# Substitutions at the interface of a nanobody with Death-on-curing protein

The target is a Death-on-curing protein from Hyphomicrobiales. The site addressed here is largely helical and combines aliphatic and aromatic side chains with acidic and other polar ones.

Target sequence: MEEIIEINRAEVSETGENFAILRPELLESAVARPINHFHYSGDSDILRLAVILMVAIAKNHPFEQGNKRTGWTAGMMFMVVNGYEITWDSELVAQEFIKLVNGEITIDRFEEQIFYFIREK

Starting nanobody (VHH) sequence: QLQLVESGGGLVQAGGSLRLSCTASGSTAIMGWFRQGPGKEREFVASIFVSLGGTYYVDSVKGRFTISRDNAKNTLYLQMNSLKSEDTAVYYCAANLSVFNIEYQHWGKGTRVTVSS

Here is the predicted structure of the unmutated complex.
């Protein structure tokens, strides 16, 4: 949990936005979703689990500011910690992530777009 | 390295209760219980987040088992009520130091629970 809180602190500090954790229970719930999904169903698709984490943080809104940026960065860190390297153009993919959070594209569509920008280490 | 030591296993009659304990030698972010029954794969039972105490259970134990933690003792508990023969297993304590690790990195040696009919 501390790792994601520090991501948000850094993101909002860079933009001059206020740092606050409005609903820490919603952050814990978001973090639990990919972990419990893996252990409950056996689904080990790291890209899918990372996207579950990203969207859960962005939509749960645990922070005052920077929830989408924090969700994005946390998902990238999740993939790196679990053995993936990331090679994408962050501006393009960040725009597509915003569309996913807003419901403009599906999770399958988003994953198809970014699949070729990750590789196993 | 982080050490996890389980205790509290034993023989108990069906319908009875048992409390498992697990003492951790250091700080953890998430802790859980897993079990492995005879001839079965190890399965998730319950987990708890150390920060706010959010808990999660496999459906087969909901309402019967309670996971909890004593911060002062750095000890994880599993209160098992209304025990059934299908709960017979070796119970393992597990932990991660980070919520980013999808697989649990630290495991105890297990404690055996046998439920007799």
């Amino acid at each position: 949990m501390e790792e994601i809180i520090e991501i948000n602190r850094a993101e909002v500090s860079e933009t001059g936005e206020n740092f606050a954790i409005l609903r820490p229970e919603l952050l814990e719930s978001a973090v639990a979703r990919p972990i419990n999904h893996f252990h409950y169903s056996g689904d080990s698709d790291i890209l899918r689990l990372a996207v579950i984490l990203m969207v859960a943080i962005a939509k749960n809104h645990p922070f005052e500011q920077g929830n989408k940026r924090t969700g994005w960065t946390a998902g990238m860190m999740f993939m790196v910690v679990n053995g993936y390297e990331i090679t994408w153009d962050s501006e393009l993919v960040a725009q597509e992530f915003i569309k996913l959070v807003n419901g403009e594209i599906t999770i399958d569509r988003f994953e198809e777009q970014i699949f070729y920008f990750i590789r196993e280490k | 390295q982080l050490q996890l030591v389980e205790s509290g296993g034993g023989l108990v009659q069906a319908g009875g209760s048992l409390r498992l304990s697990c003492t951790a030698s250091g700080s953890t972010a998430i802790m859980g219980w897993f079990r492995q029954g005879p001839g079965k794969e190890r399965e998730f039972v319950a987990s708890i987040f150390v920060s706010l105490g959010g808990t999660y259970y496999v459906d087969s134990v909901k309402g019967r088992f309670t996971i909890s933690r004593d911060n002062a003792k750095n000890t994880l508990y599993l209160q098992m009520n209304s025990l059934k023969s299908e709960d017979t297993a070796v119970y393992y304590c597990a932990a991660n130091l980070s919520v980013f690790n999808i697989e649990y990195q630290h495991w105890g040696k297990g404690t055996r629970v046998t439920v007799s009919s």

All structures and binding outcomes described here come from computation, not experiment. Residues are numbered sequentially along each chain, without an antibody numbering scheme. Each round makes substitutions in the binder and compares the result with the baseline, the best design so far.

## 1. F49Y/S98Y/I102Y

In the starting binder, Phe49 lies against target Glu28, Val31 and Ala32, and Ser98 hydrogen-bonds to target Glu3. Ile102 contacts target Ile35, Phe38, Leu49, Phe78 and Asn82, with a backbone hydrogen bond to the last.

In this binder, F49Y/S98Y/I102Y is predicted to reduce binding sharply. No reliable bound structure emerges, so crowding by the larger tyrosines is only a possible explanation.

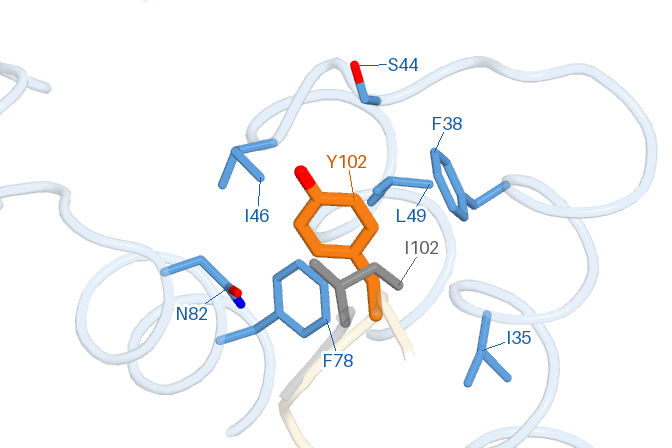
I102Y near target Ile35, Phe38, Leu49 and Phe78, with the old side chain in gray, the new one in orange and target residues in blue. Throughout, dashed lines are the polar contacts of just the one model drawn; a bond that most other predictions lack is treated as absent in the text.

## 2. S98E/I102M/Y104V

Binder Ser98 and Ile102 change again, now alongside Tyr104, which rests on target His39.

With S98E/I102M/Y104V, the modelled association seems to deteriorate greatly, and the binder cannot be placed with confidence. A glutamate at position 98 could repel target Glu3, although the other substitutions may also contribute.

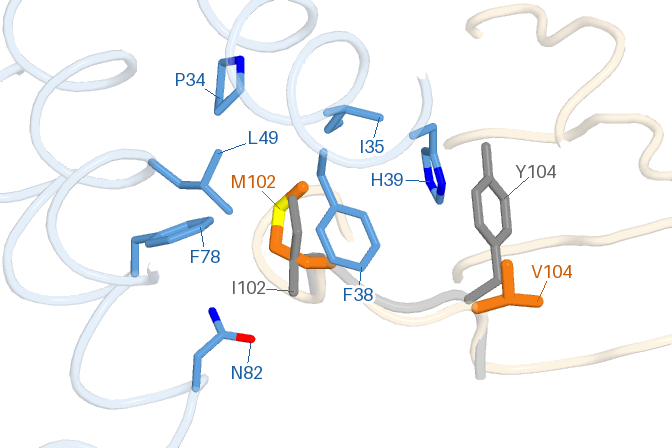
I102M and Y104V beside target Ile35, Phe38, His39 and Phe78.

## 3. F49Y/S98R

Binder Phe49 gains a hydroxyl near target Glu28 and Ala32, while arginine replaces the serine bonded to target Glu3.

Bearing F49Y/S98R, the binder is expected to bind far less strongly, and its position is uncertain. Offering Glu3 an opposite charge is not enough in this pairing, perhaps because arginine is too long for a space that suits serine.

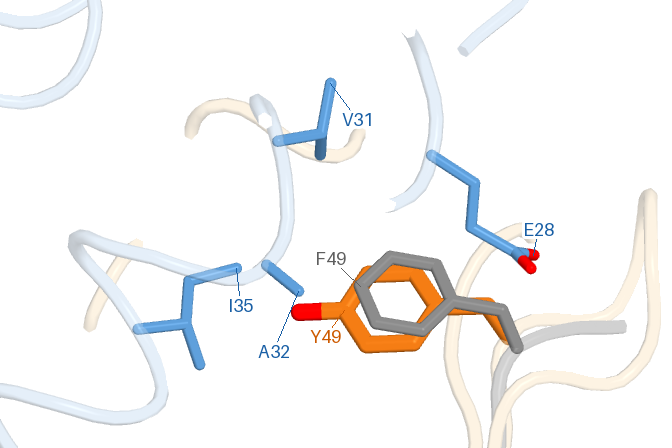
F49Y with target Glu28, Val31, Ala32 and Ile35.

## 4. S51T/F100W

Binder Ser51 hydrogen-bonds to target Glu28. Phe100 sits in a pocket formed by target Glu3, Ile4, Ala74, Met77, Phe78 and Val81, and makes a backbone hydrogen bond with target Asn82.

The binder bearing S51T/F100W is predicted to engage the target much less tightly than the baseline does. Its contacts cannot be assigned. Tryptophan may overfill the pocket, but its effect is inseparable from that of threonine.

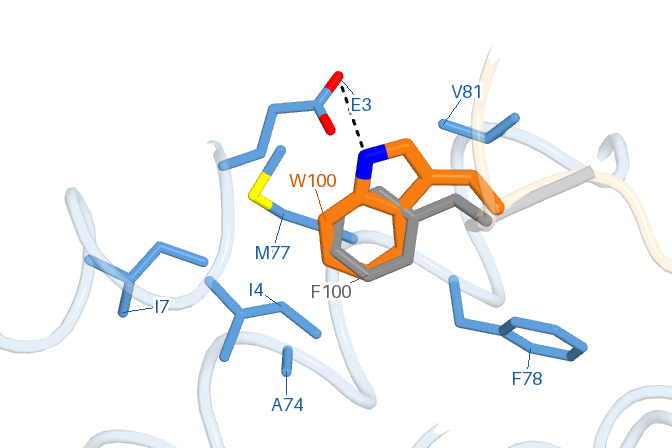
F100W among target Ile4, Ala74, Met77, Phe78 and Val81.

## 5. F49Y/S51Y/I102L

Tyrosines replace binder Phe49 and Ser51, both neighbours of target Glu28, and leucine replaces Ile102 beside target Phe38, Leu49 and Phe78.

The predicted effect is a much tighter hold on the target, and all three substitutions enter the baseline.

Tyr51 trades the serine's hydrogen bond for packing against target Met1, Ile5, Pro24 and Glu28, and binder Val99 also reaches Met1. Tyr49 keeps target Glu28 and Ala32 but leaves Val31, while Leu102 preserves the hydrophobic contacts and backbone bond of isoleucine. The extra surface covered by Tyr51 is a plausible source of the gain, though no variant isolates it.

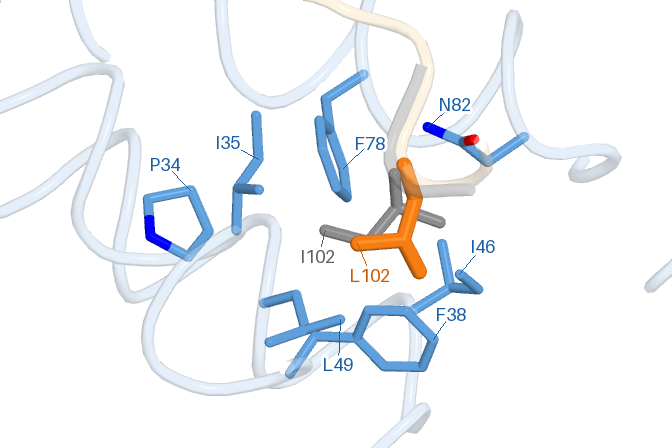
I102L beside target Ile35, Phe38, Leu49, Phe78 and Asn82.

## 6. Y49H/L52K

Binder Tyr49 contacts target Glu28 and Ala32. Leu52 lies across target Pro24, Glu25 and Glu28, with a backbone hydrogen bond to Glu28.

In terms of predicted binding, Y49H/L52K is a large step backward from the baseline. His49 keeps the same partners, whereas Lys52 loses Glu25. Added backbone bonds from binder Tyr51 and Gly53 to Glu28 do not compensate. Despite its acidity, this stretch of the target may favor nonpolar packing over a positive charge.

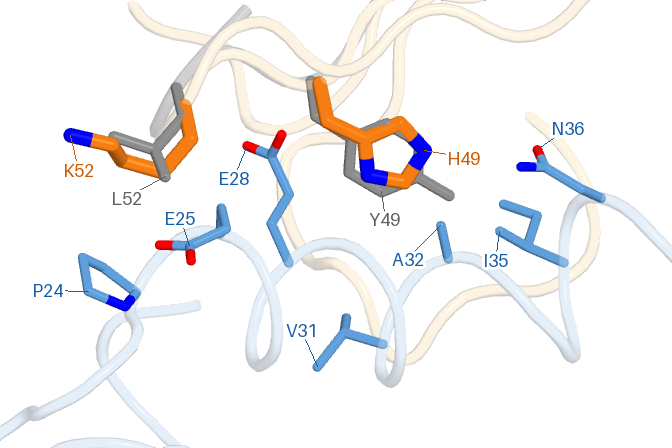
L52K and Y49H along target Pro24, Glu25, Glu28 and Ala32.

## 7. L52F/F100I

Binder Leu52, over target Pro24, Glu25 and Glu28, becomes aromatic, while Phe100, in the target pocket around Met77, becomes aliphatic.

In this binder, L52F/F100I greatly reduces computed binding. Ile100 retains target Ile4, Met77 and Val81 but loses Glu3, Ala74 and Phe78, suggesting an underfilled pocket. Phe52 also loses target Glu25, and binder Tyr51 stops packing against Pro24 and Glu28, so both regions may be responsible.

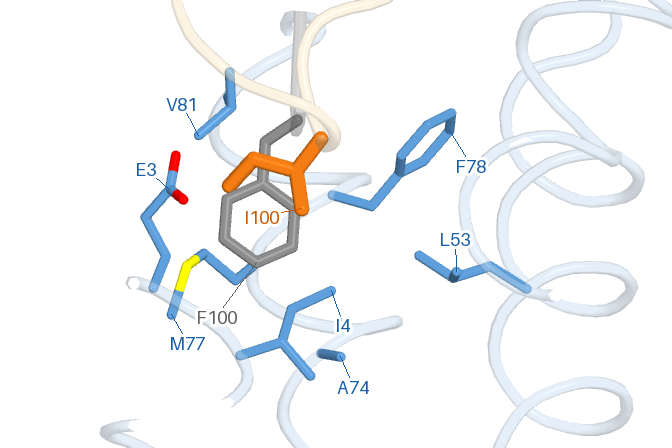
F100I among target Glu3, Ile4, Ala74, Met77, Phe78 and Val81.

## 8. Y51W/G54R/F100K

This round replaces binder Tyr51, which spans target Met1, Ile5, Pro24 and Glu28; Gly54, whose backbone bonds to Glu28; and the pocket residue Phe100.

With Y51W/G54R/F100K, the predicted association seems to deteriorate severely, leaving no dependable arrangement of the complex. Burying lysine in a mostly nonpolar pocket would be costly, and the other two substitutions add bulk that may not fit.

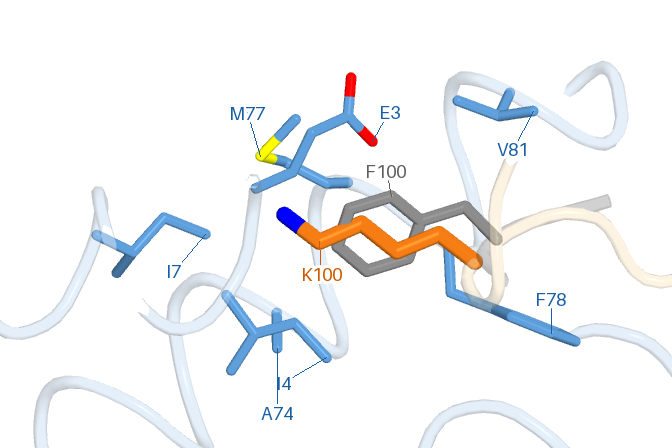
F100K, with the variant laid onto the earlier design's pose, near target Ile4, Met77, Phe78 and Val81.

## 9. Y49M/F100Y

Methionine replaces binder Tyr49 against target Glu28 and Ala32, and Phe100 gains a hydroxyl in the pocket that includes target Ala74.

Bearing Y49M/F100Y, the binder is predicted to bind far less strongly. Met49 keeps its partners, but Tyr100 loses Ala74, possibly because the pocket accommodates a hydroxyl poorly. The wider interface also shifts: binder Ser47 gains a hydrogen bond to target Asn36, while Tyr51 loses target Ile5 and Pro24, and Tyr57 its backbone bond to target Tyr40.

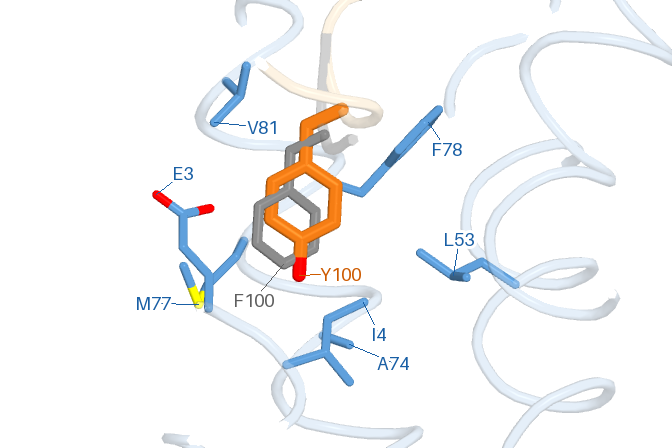
F100Y with target Ile4, Leu53, Ala74, Met77 and Phe78.

## 10. L97R/N101P

Binder Leu97 has no persistent contact with the target, and Asn101 only grazes target Ile35, Val81 and Asn82.

The binder bearing L97R/N101P is predicted to engage the target more tightly than the baseline does, and both substitutions are carried forward.

Pro101 settles against target Val81, while Arg97 still lacks a steady partner. Binder Tyr104 gains contact with target His39 as binder Phe34 loses it. Proline restricts the backbone and may hold the flanking Phe100 and Leu102 in place, though an indirect contribution from arginine cannot be excluded.

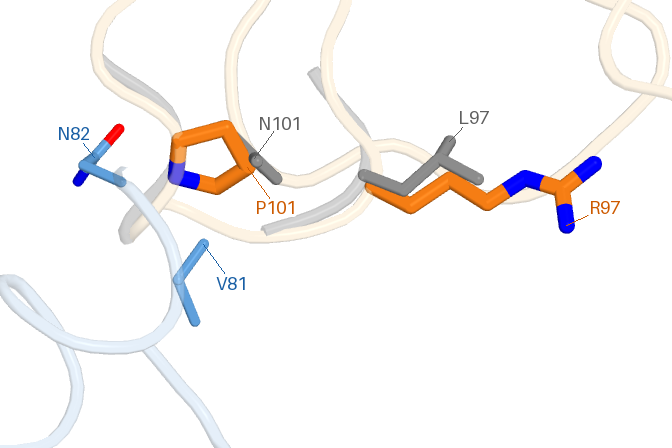
N101P and L97R with target Val81 and Asn82.

## 11. Y51F/V99W

Binder Tyr51, against target Met1, Ile5, Pro24 and Glu28, loses its hydroxyl, and Val99, against target Val31, becomes tryptophan.

The computed hold on the target is far looser, with no trustworthy bound geometry. Tryptophan may be too large for position 99, but the missing hydroxyl could matter too.

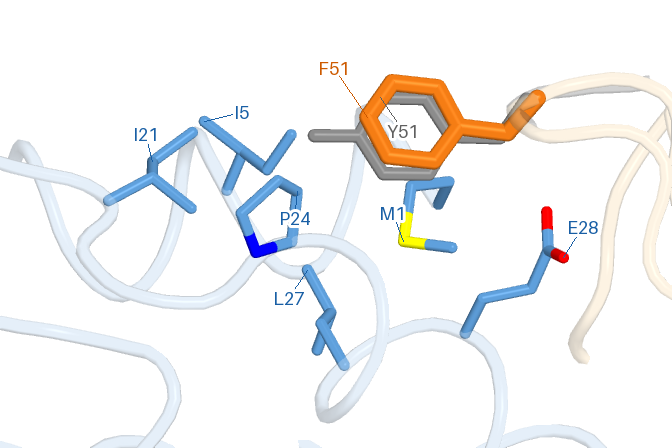
Y51F near target Met1, Ile5, Pro24 and Glu28.

## 12. F100G/L102R

Binder Phe100 fills its pocket, and Leu102 now touches target Phe38, Ser44, Leu49 and Phe78. Both form backbone hydrogen bonds with target Asn82.

For predicted binding, F100G/L102R is a major step backward, and the complex is poorly defined. Removing the ring and placing a charge on the adjacent hydrophobic patch probably undermines both anchors.

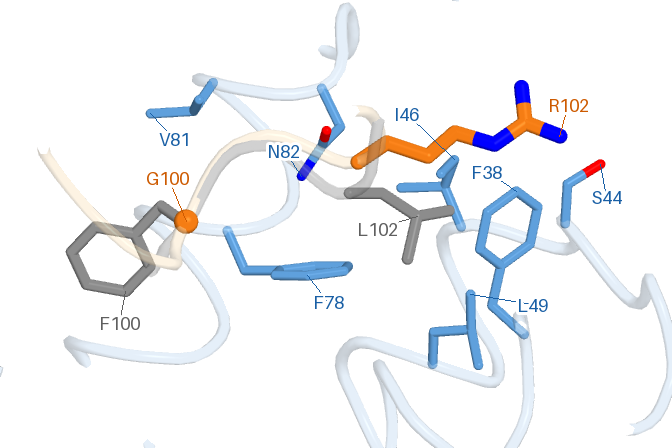
L102R and F100G, superimposed on the earlier design's pose, with target Phe38, Leu49, Phe78 and Val81.

## 13. G53D/L102V

Binder Gly53, which only brushes target Glu28, becomes aspartate. Leu102, on the patch around target Phe38 and Leu49, is shortened to valine.

In this binder, G53D/L102V is expected to reduce binding. Val102 keeps target Phe38, Phe78 and the backbone bond, but exchanges Ser44 and Leu49 for packing against Ile46 and Asn82. Asp53 remains marginal to the interface. The loss could reflect valine's shorter reach or repulsion between Asp53 and target Glu28.

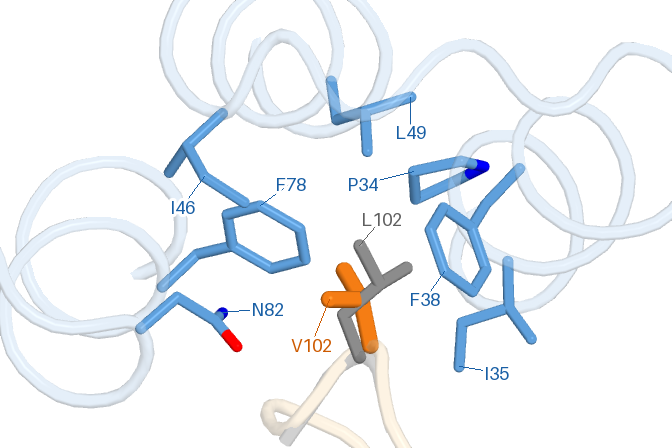
L102V beside target Phe38, Ile46, Leu49, Phe78 and Asn82.

## 14. Y49R/Y51T

Two binder rings beside target Glu28 are replaced: Tyr49, which also touches target Ala32, and Tyr51, which extends to target Met1, Ile5 and Pro24.

With Y49R/Y51T, the modelled association seems to weaken greatly, and no clear binding mode is found. Any attraction between arginine and Glu28 apparently fails to make up for the lost aromatic surface.

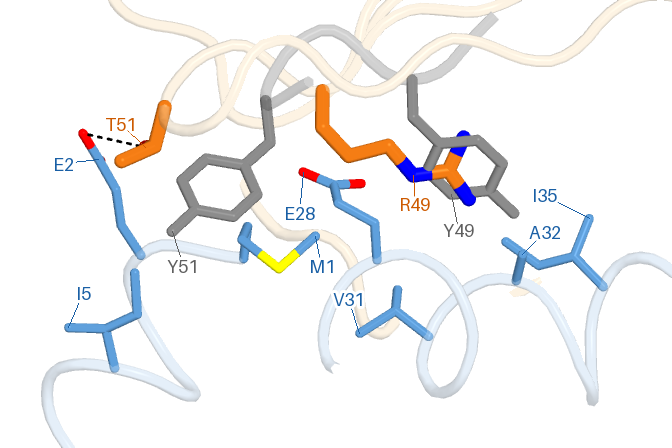
Y49R and Y51T near target Met1, Ile5, Glu28 and Ala32.

## 15. I30L/G54A

Binder Ile30 makes only glancing contact with target Ile35, and Gly54 forms a backbone hydrogen bond with target Glu28.

Bearing I30L/G54A, the binder is predicted to bind with essentially unchanged strength, and the pair is not retained. Leu30 now rests against Ile35, and Ala54 adds packing against Glu28 while keeping the bond. These small additions appear to be tolerated without net benefit.

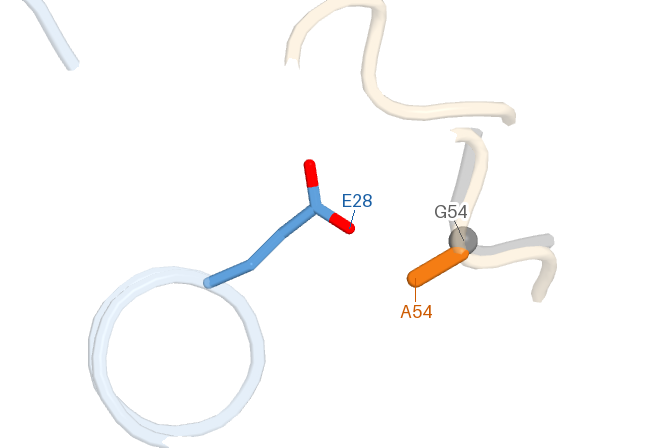
G54A next to target Glu28.

## 16. Y51G/L52A/G54Y

Binder Tyr51 and Leu52, which together cover target Met1, Ile5, Pro24, Glu25 and Glu28, are cut back, while Gly54 beside Glu28 becomes tyrosine.

The binder bearing Y51G/L52A/G54Y is expected to engage the target far less tightly than the baseline does. Gly51 scarcely reaches Glu28, although Ala52 keeps leucine's partners and Tyr54 lies against target Glu28, Ser29 and Ala32. Binder Tyr56, Tyr57 and Tyr104 lose interactions with target Ala32, Tyr40 and His39, respectively. A ring at position 54 seems unable to replace the bulk removed nearby.

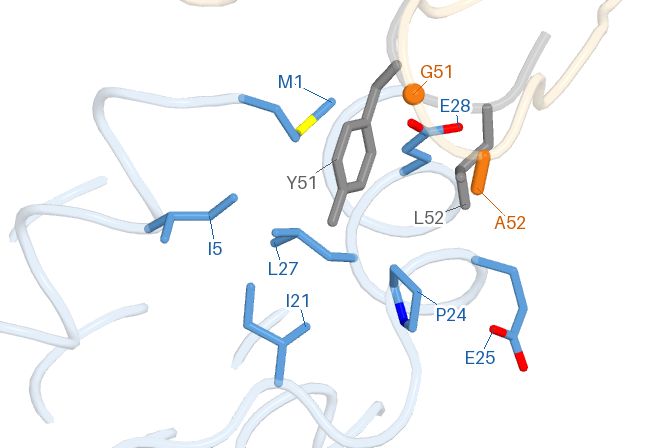
L52A and Y51G with target Met1, Ile5, Pro24, Glu25 and Glu28.

## 17. V99Y/Y104F

Binder Val99, on target Val31, grows to tyrosine, and Tyr104, on target His39, loses its hydroxyl.

The predicted hold on the target becomes much looser. Yet Tyr99 keeps Val31 and adds target Met1 and Ile35, and Phe104 retains His39, so the contacts do not explain the result. Together with round 11, it suggests a cost either to bulk at position 99 or to removing the tyrosine hydroxyls.

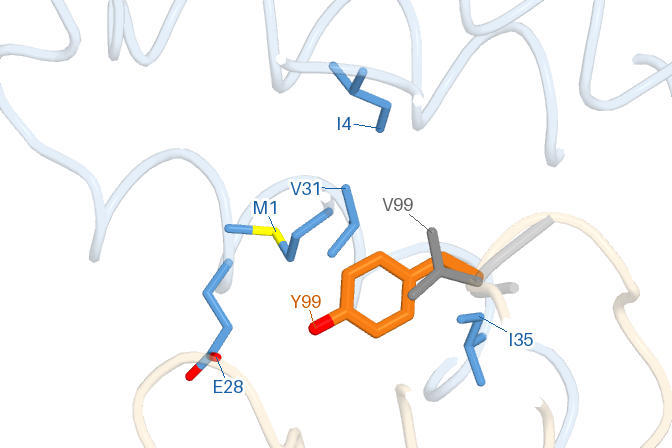
V99Y near target Met1, Val31 and Ile35.

## 18. L52K/F100H/L102F

The substitutions affect binder Leu52 over target Pro24 and Glu25, Phe100 in the pocket, and Leu102 against target Phe38 and Leu49.

In terms of computed binding, L52K/F100H/L102F falls far behind the baseline, and its contacts cannot be read reliably. Histidine is smaller and more polar than phenylalanine and may suit the pocket poorly, though Lys52 and the bulkier Phe102 could share the cost.

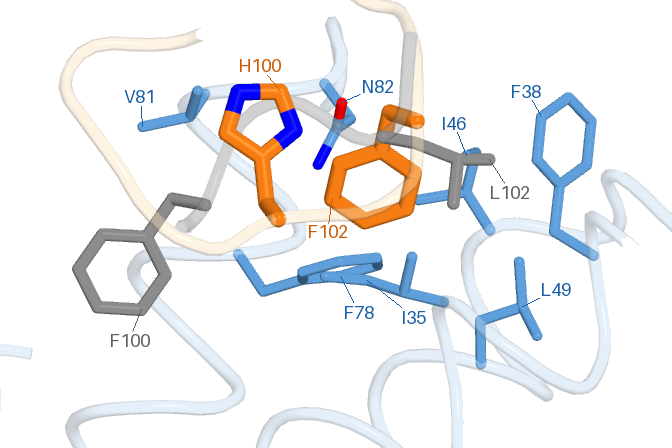
L102F and F100H, overlaid on the earlier design's pose, near target Phe38, Leu49, Phe78 and Val81.

## What the target wants from a binder

The best design overall is that of round 10, carrying F49Y/S51Y/L97R/N101P/I102L. It is predicted to bind far better than the starting nanobody, with moderate confidence in the modelled interface.

Final sequence: QLQLVESGGGLVQAGGSLRLSCTASGSTAIMGWFRQGPGKEREFVASIYVYLGGTYYVDSVKGRFTISRDNAKNTLYLQMNSLKSEDTAVYYCAANRSVFPLEYQHWGKGTRVTVSS

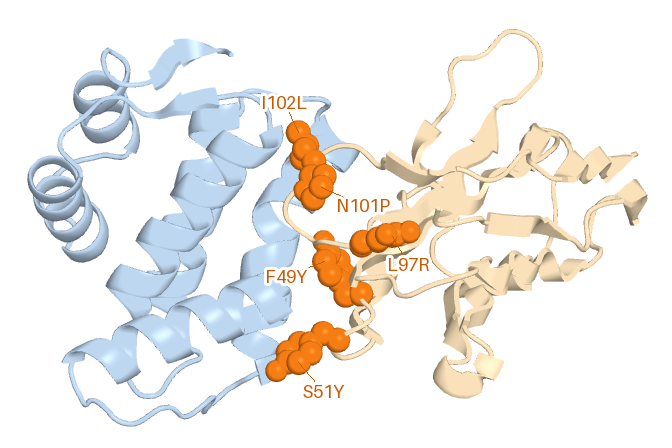
The whole final complex, with the target in pale blue, the binder in pale orange and side chains that differ from the start as orange spheres.

The predictions favor a closely fitted hydrophobic loop. Binder position 100 is best served by phenylalanine, in the pocket lined by target Ile4, Ala74, Met77, Phe78 and Val81; every variant replacing it fares much worse. Leucine at 102 suits target Phe38, Leu49 and Phe78, and both positions make backbone bonds with target Asn82. Proline between them is favored in combination with Arg97.

Around target Glu28, the predictions favor broad, uncharged side chains: binder Tyr49, Leu52 and a Tyr51 that reaches target Met1, Ile5 and Pro24, supported by backbone bonds from positions 52 and 54. They also favor keeping binder Ser98 for target Glu3, Val99 for target Val31 and Tyr104 for target His39.

They disfavor charges at binder positions 49, 52, 98, 100 and 102, large rings at 98 and 99, and loss of the ring at 51. Because substitutions are always made in groups, these preferences remain inferences, but together they suggest that this target rewards fit more than added bulk or complementary charge.